# Design review of a minibinder against a bacterial cytochrome c

The target was a bacterial cytochrome c, possibly a single domain of the protein.

Target sequence: MRIRNVAWGGLVTAALLSGGWAQAAGDSAAAVERGRYVVSTSGCNDCHTRGYPESGGKVPLEEWLRGNPVGFSGPWGTTYPANLRLVAQSLDEAQWLQAARREMRPPMPWFSLRDMSDEDLRAVYAFIRSLGEPGEAAPEYVPPGVAVNTPYIDFVPRNLPNRQAAR

Starting binder, 64 residues: SKGEEYFDKMYSEFEKYLKEKGKEITEEAKKFADELYEKFKDIDSPILARMLGKMFKSILLYLQ

A model of the two together, with the target as the first chain:
């Protein structure tokens, strides 16, 4: 059917495009702002941003969430805080949500990420994607018993419970 | 201290989670929790205490 002369069809098309673009842009900006809040309050920077705990959270945005080359070692082997900018750039939003629902190796607090709403996970994704150049990938997981060639923090149990015996 | 507060909160959440799953805390996890407490108890930084609390809960869950 020819609908060139039907203002209704033209209005619907224009409204959908305008509404879609305006809504997406507005939602994207709001999602970025919400994502920044969630990232700041949920502790993503604590491990994924170099120097964040040591500075009391005083790291410029340009350095946020680029991962950390210092490993966390324990019975699980050695894990590294991922460069979240690279992760978010390598996944679409649906993949990001699915990845967030998976358990992860220690000491990543996967339960906090798993328990976030889809809305908050989308907001975090939007925020991370807004951050710019990702920099270098963090080192890859090293299994137990394999030599670790990077600096690392060791979480191996060493003491007996009787340290409290001095009471 | 902030470390003690975050450790107590973390450990309580860990216990509640296991109880809801019908599981008991293993002796390995209890032993490691005692060692983690010694590292936690003197920390006053809220950001560091938050970071360690979440990290240690992840480690304890792994040891289960």
């Amino acid at each position: 059917m020819r609908i060139r002369n039907v203002a209704w069809g033209g209005l619907v098309t224009a409204a959908l495009l305008s509404g879609g673009w305006a809504q997406a842009a507005g939602d994207s900006a709001a999602a970025v702002e919400r994502g920044r809040y969630v990232v700041s309050t949920s502790g993503c920077n604590d491990c994924h941003t170099r120097g964040y705990p040591e500075s009391g959270g005083k790291v410029p945005l340009e350095e946020w969430l680029r991962g950390n080359p210092v490993g966390f070692s324990g019975p699980w082997g050695t894990t590294y805080p991922a460069n979240l900018r690279l992760v978010a750039q390598s996944l679409d939003e649906a993949q990001w949500l699915q990845a967030a629902r998976r358990e992860m190796r220690p000491p990543m607090p996967w339960f906090s990420l798993r328990d976030m709403s889809d809305e908050d996970l989308r907001a975090v994704y939007a925020f991370i994607r807004s951050l710019g150049e990702p920099g270098e990938a963090a080192p890859e997981y090293v299994p137990p018993g394999v030599a670790v060639n990077t600096p690392y923090i060791d979480f191996v149990p060493r003491n007996l419970p009787n340290r409290q015996a001095a009471r | 201290s902030k470390g003690e507060e975050y450790f107590d909160k973390m450990y309580s959440e860990f216990e509640k989670y296991l109880k809801e799953k019908g599981k008991e805390i293993t002796e390995e996890a209890k032993k490691f929790a005692d060692e983690l407490y010694e590292k936690f108890k003197d920390i006053d930084s809220p950001i560091l205490a938050r970071m360690l609390g979440k990290m240690f809960k992840s480690i304890l869950l792994y040891l289960q």

The site on the target ran from a polar patch at Ser40, Ser42 and Asp46 across a surface rich in prolines and aromatics, including Phe72, Trp76, Pro107, Trp110, Phe111 and Phe155. The binder met it mainly through helix 3. All structures and binding effects described here, however plausible, were computed rather than measured.

Each mutant was made from the baseline, the best binder so far, and compared with it.

## Mutant 1

Glu35 to Leu, Lys57 to Met and Leu63 to Met — predicted call: no real difference. Leu35 gave up a hydrogen bond to the backbone of target Arg158, Met57 lay against target Phe111 as lysine had, and Met63 lost a marginal contact. New packing elsewhere, including binder Tyr17 on target Trp110, may have compensated. The starting design remained the baseline.

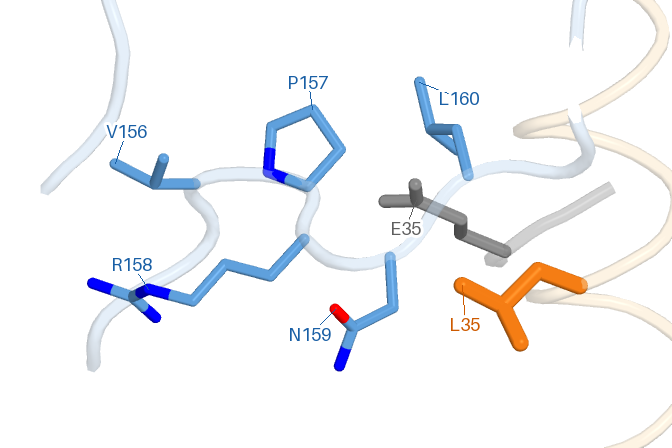
Glu35 to Leu near target Arg158 and Leu160, with the old side chain gray, the new one orange and target residues blue. Dashes in these pictures mark polar contacts in a single prediction; a bond that most other predictions lack is treated as absent in the text.

## Mutant 2

Once Glu27 to Pro, Leu36 to Phe and Leu61 to Phe were made, the binder was predicted to grip more tightly than the baseline. Phe36 reached from helix 2 to target Phe155, which leucine had not engaged, while binder Phe56 lost contact with that ring. Phe61 kept leucine's partners, target Trp110 and Phe111, and position 27 stayed off the interface. Added aromatic packing was a plausible cause, though no mutation was isolated. All three were carried forward.

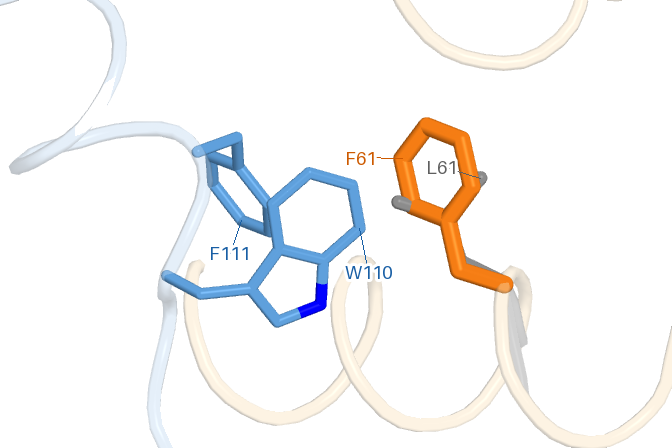
Leu61 to Phe beside target Trp110 and Phe111.

## Mutant 3

Ile47 to Asn, Phe61 to Tyr and Tyr62 to Ile probably left binding far weaker, according to the prediction. The mutant could not be placed reliably on the target. In the baseline, Ile47 had covered target Tyr52, Pro53 and Gly56, and Tyr62 had rested against target Pro75, Trp76 and Pro106, so packing may have suffered at both ends of helix 3.

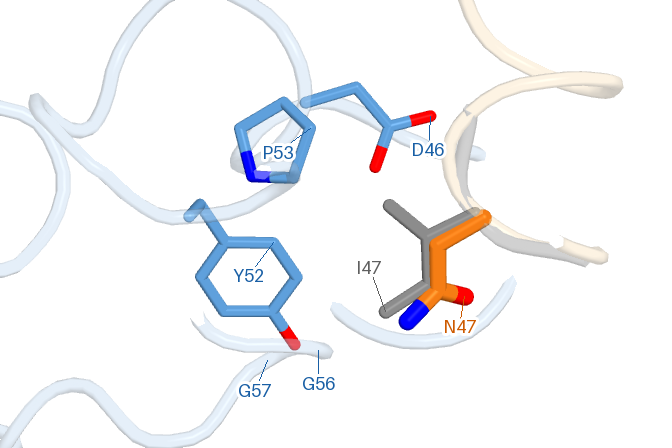
Ile47 to Asn, laid onto the baseline pose, near target Tyr52, Pro53 and Gly56.

## Mutant 4

Arg50 to Asn, Met51 to Arg and Lys57 to Met — predicted call: far worse. No dependable model of the complex emerged. Asparagine could not reproduce the salt bridge from Arg50 to target Asp46, and Arg51 put a charge where methionine had fitted against target Asp46, Cys47 and Pro53. Met57 had been tolerated in mutant 1, making the other two likelier causes.

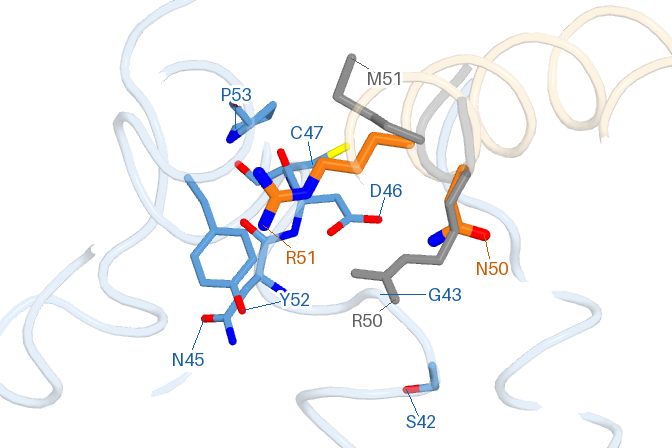
Met51 to Arg and Arg50 to Asn, laid onto the baseline pose, near target Asp46, Cys47 and Pro53.

## Mutant 5

With Phe32 to Ile and Met55 to Val in place, the modelled grip was far looser. Val55 still touched target Pro107 and Phe155 but no longer reached Phe72, and binder Ser58 lost its hydrogen bond to the backbone of target Met108. Short, branched valine probably underfilled the center of the site. Phe32 had only grazed the target, although replacing it might have disturbed the binder's fold.

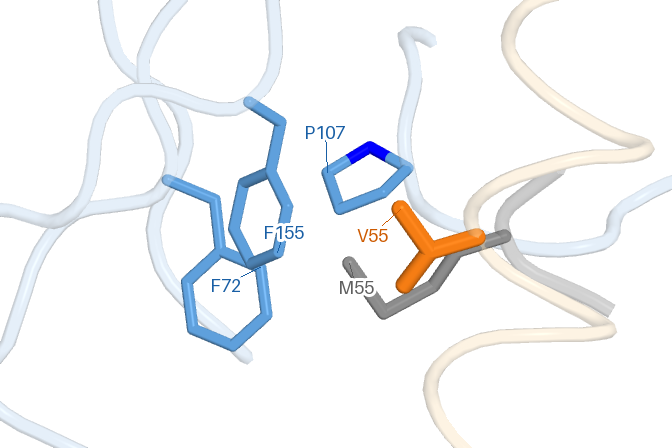
Met55 to Val among target Phe72, Pro107 and Phe155.

## Mutant 6

Tyr17 to Glu and Phe61 to His were expected to leave the binder holding the target more tightly. His61 lay against target Trp110 and Phe111 just as phenylalanine had, and neither residue at position 17, in helix 1, made a steady contact. The contacts did not explain the gain. Both mutations entered the baseline.

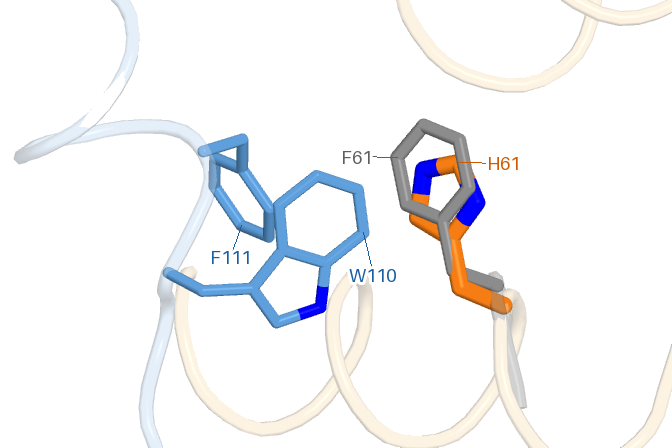
Phe61 to His beside target Trp110 and Phe111.

## Mutant 7

Lys41 to Gln and Ile47 to Trp — computed call: far worse. Trp47 kept isoleucine's partners, added target Gly57 and hydrogen-bonded to target Asp46. However, binder Arg50 lost its salt bridge to that aspartate, along with its contacts to target Ser40 and Gly43. The bulky indole seemed to displace interactions worth more than those it added. Loop position 41 stayed clear of the target.

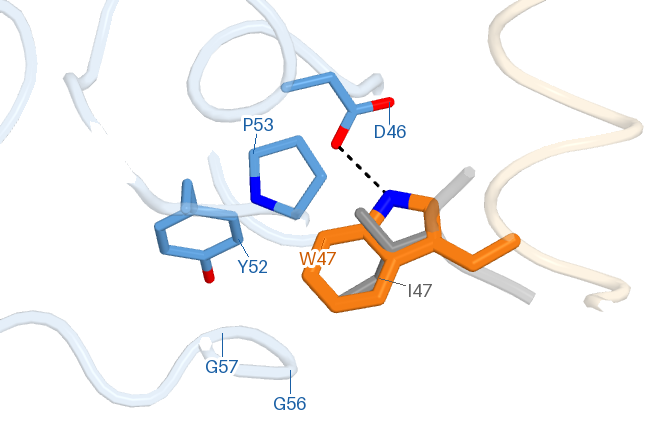
Ile47 to Trp near target Asp46, Tyr52, Pro53 and Gly57.

## Mutant 8

Once Lys54 to Tyr, His61 to Leu and Leu63 to Tyr were made, the predicted hold was looser. Tyr54 stayed on target Pro109 and added Phe111, but lacked lysine's hydrogen bonds to target Ser112 and the Ser42 backbone. Leu61 lost target Trp110. Fresh packing by Tyr63 on target Pro75 and Pro157 apparently did not repay these losses.

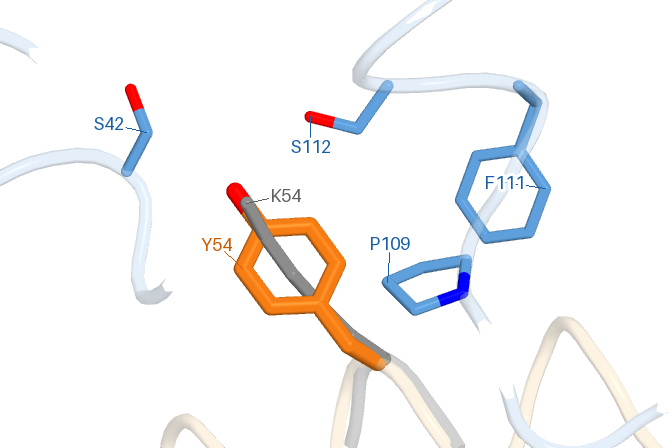
Lys54 to Tyr near target Ser42, Pro109, Phe111 and Ser112.

## Mutant 9

Arg50 to Met and Tyr62 to Phe most likely weakened binding greatly, as modelled. Met50 made no lasting contact, forfeiting the salt bridge to target Asp46 and the hydrogen bond to the backbone of target Ser40. Binder Lys54 also lost its bond to target Ser112. Since Phe62 retained tyrosine's packing, the missing arginine was the stronger suspect.

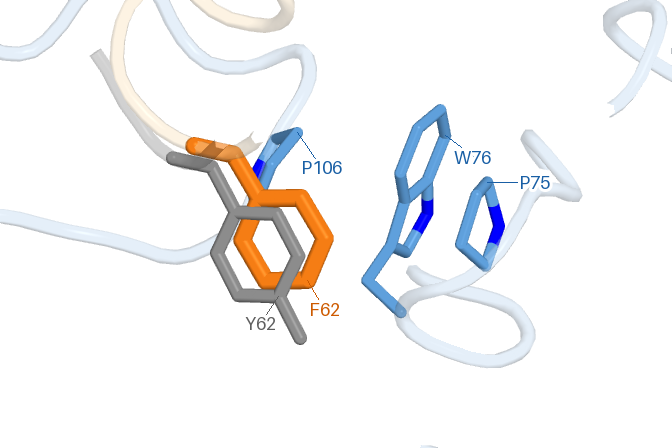
Tyr62 to Phe against target Pro75, Trp76 and Pro106.

## Mutant 10

Phe40 to Ile, Ile47 to Met and Ile59 to Leu — predicted call: far worse. Met47 kept the same partners, Leu59 traded target Pro107 for Pro106, and binder Met51 slipped off target Pro53. Target Arg114 gained a salt bridge with binder Glu17 but sat near the like charge of binder Lys57. These mixed shifts hardly explained so large a drop. Phe40, which was off the interface, may have supported the fold.

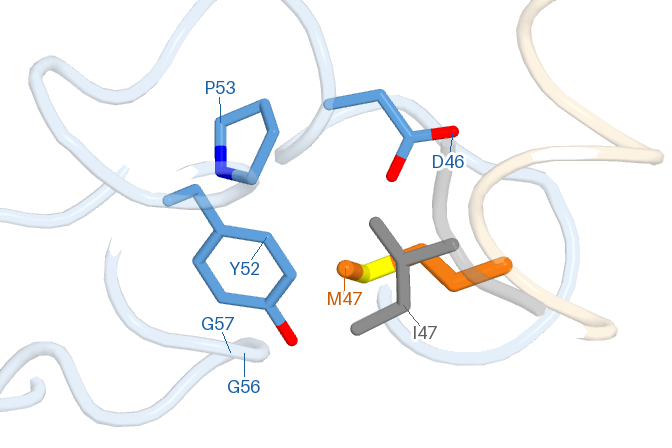
Ile47 to Met near target Tyr52, Pro53 and Gly56.

## Mutant 11

After Asp42 to Ser, Arg50 to Trp and Ile59 to Glu, the binder was expected to grip far more loosely. Its placement was too uncertain to read contacts from. Trp50 removed the charge paired with target Asp46, and Glu59 brought a carboxylate where isoleucine had met nonpolar target Trp76, Pro107 and Phe155. Either could have been costly, whereas binder Asp42 had been a loop residue outside the interface.

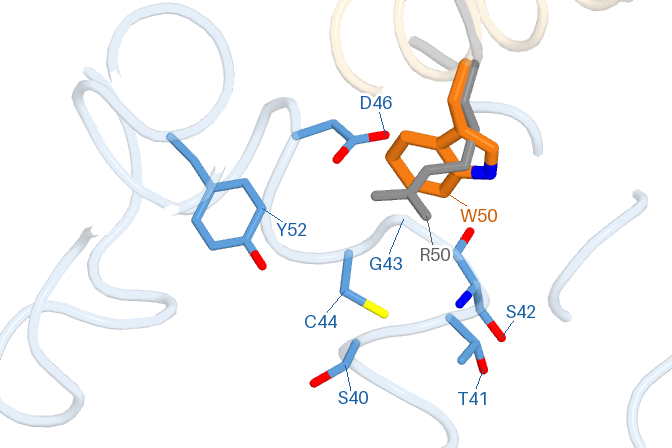
Arg50 to Trp, laid onto the baseline pose, near target Ser40, Gly43 and Asp46.

## Mutant 12

Glu28 to Lys and Ser45 to Asn left predicted binding about as tight as before. Position 28 did not engage the target with either charge. Asn45 gained a hydrogen bond from its loop to the backbone of target Pro53, while binder Met51 lost contact with that proline, perhaps an even trade. Neither mutation was kept.

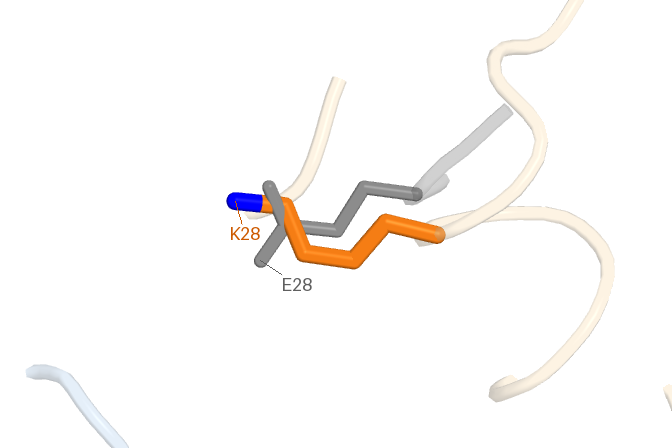
Glu28 to Lys, with no target residue close enough to draw.

## Mutant 13

Ile47 to Glu and Lys57 to Asn — computed call: far worse. Glu47 lost target Tyr52, and the shorter Asn57 only brushed target Phe111. Binder Arg50 also let go of target Ser40 and Gly43, and binder Lys54 of target Pro109. An acid on a nonpolar patch near target Asp46 plausibly unsettled this end of the helix, though Asn57 may have contributed.

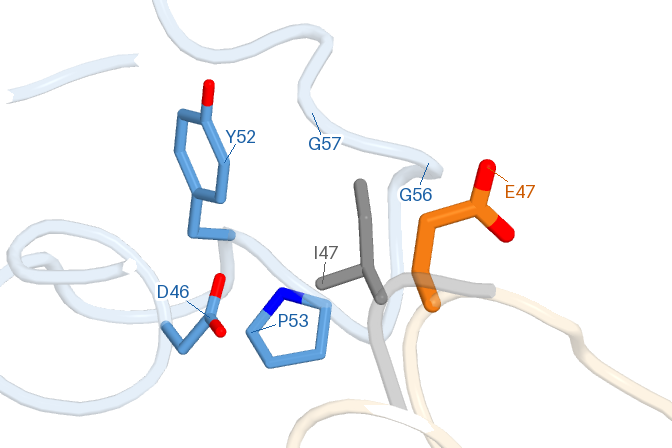
Ile47 to Glu near target Asp46, Tyr52 and Pro53.

## Mutant 14

Once Glu38 to Tyr and Lys57 to Trp were made, the computed grip was much looser. Tyr38 found no steady partner. Trp57 spanned target Trp110 and Phe111, where lysine had touched only the latter. Binder Met10 and Lys54 also gained contact with target Phe111, while binder His61 lost it, suggesting that the large ring crowded and rearranged this patch.

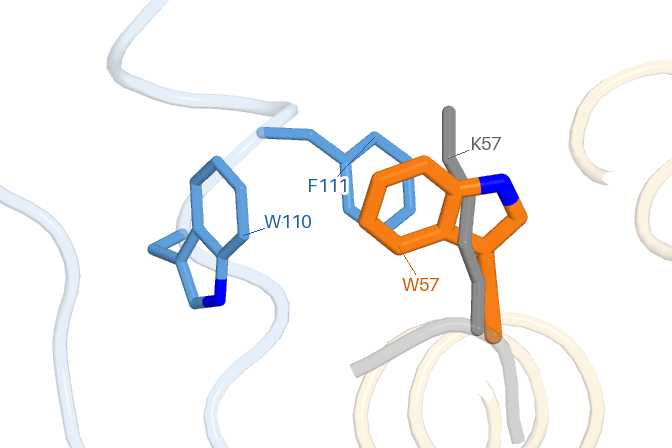
Lys57 to Trp beside target Trp110 and Phe111.

## Mutant 15

Glu35 to Asp and Lys57 to Gln probably left binding about as tight, by the prediction. Asp35 fell short of target Pro157, Gln57 preserved the contact with target Phe111, and binder Glu17 paired with target Arg114. Together with mutant 1, this suggested that position 57 needed a long, slender side chain more than a charge. The baseline was unchanged.

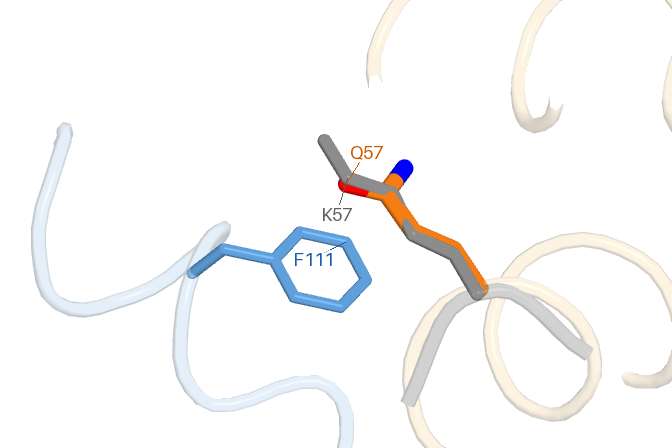
Lys57 to Gln against target Phe111.

## Mutant 16

Glu38 to Tyr and Leu48 to Val — predicted call: about the same. Tyr38 picked up target Ala166, and Val48 touched target Pro53 as leucine had. Neither was carried forward, but the tolerance of Tyr38 here pointed to Trp57 as the likelier problem in mutant 14.

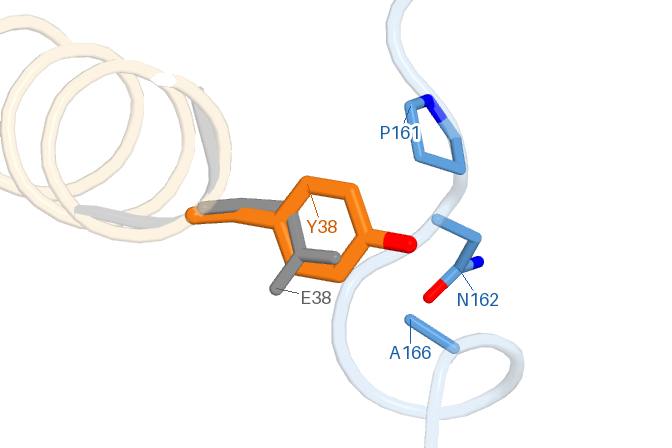
Glu38 to Tyr near target Pro161, Asn162 and Ala166.

## Mutant 17

With Ile43 to Val and Lys54 to Asp, the binder was predicted to hold on more loosely. Asp54 still touched target Pro109, but lost the hydrogen bonds to target Ser42 and Ser112 and put a negative charge near target Asp46. Loop position 43 had no steady contact either way, so the lost bonds and repulsion offered the simplest explanation.

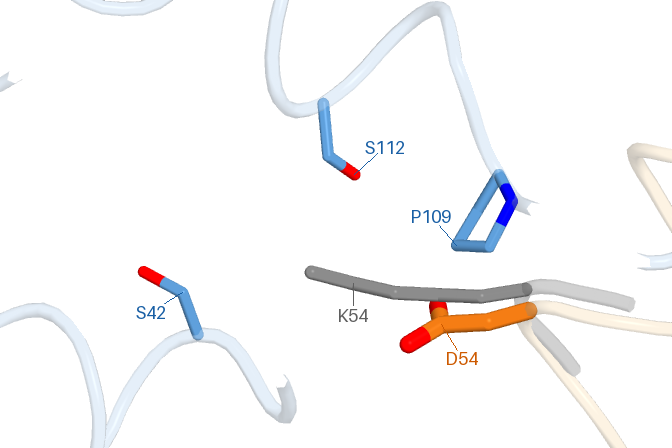
Lys54 to Asp near target Ser42, Pro109 and Ser112.

## Mutant 18

Leu52 to Ala and Met55 to Arg were expected to leave binding far weaker. Arg55 reached target Phe72 and Pro107 but lost Phe155, and burying its charge among these rings was probably expensive. Position 52 did not contact the target, though alanine could have loosened the binder's core.

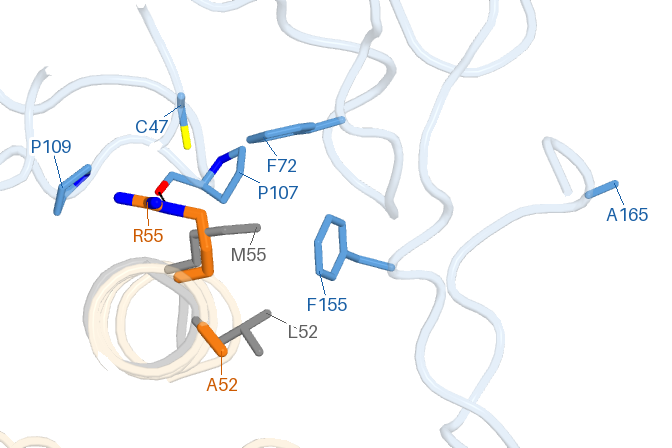
Met55 to Arg and Leu52 to Ala, with target Phe72, Pro107 and Phe155.

## Mutant 19

Phe56 to Met and His61 to Phe — predicted call: better. Phe61 kept histidine's contacts with target Trp110 and Phe111, and position 56 stayed off the interface. Binder Glu17 formed a salt bridge with target Arg114, but that had also appeared in mutants that did not improve. The more hydrophobic ring or altered internal packing may have helped. Because the reverse mutation at 61 had accompanied a gain in mutant 6, neither ring could be declared superior. Both mutations were kept.

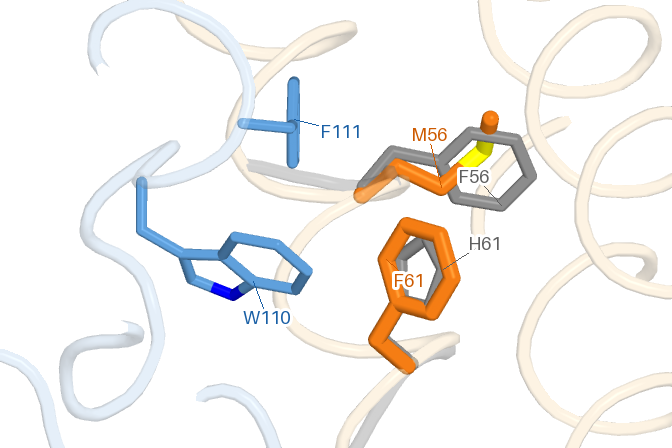
His61 to Phe and Phe56 to Met, with target Trp110 and Phe111.

## The final design

Mutant 19 was the best design overall, with predicted binding far better than at the start. It carried Tyr17 to Glu, Glu27 to Pro, Leu36 to Phe, Phe56 to Met and Leu61 to Phe.

Final sequence: SKGEEYFDKMYSEFEKELKEKGKEITPEAKKFADEFYEKFKDIDSPILARMLGKMMKSILFYLQ

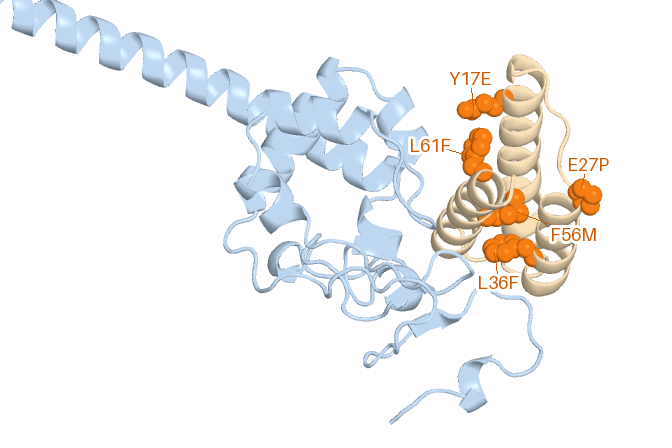
The whole final complex, with the target pale blue, the binder pale orange and side chains that differ from the start as orange spheres.

## What this target wanted from a binder

The predictions favored an interface carried by helix 3, although mutations always came in groups and each positional preference was therefore an inference. At the polar patch, they favored long, positive hydrogen-bond donors: Arg50 for target Asp46 and Ser40, and Lys54 for target Ser42 and Ser112.

Along the nonpolar surface, they favored closely fitting hydrophobic side chains at binder Ile47, Met51, Met55 and Ile59, with small Ser58 bonding to the target backbone. Rings suited the edges: Phe or His at 61 against target Trp110 and Phe111, Tyr62 against target Pro75 and Trp76, and Phe36 against target Phe155. Binder position 57 tolerated Lys, Met or Gln.

The predictions argued against replacing binder Arg50 or Lys54, putting charges at 47, 51, 55 or 59, shortening Met55, or placing tryptophan at 47 or 57. Extra packing did not pay when it displaced established contacts.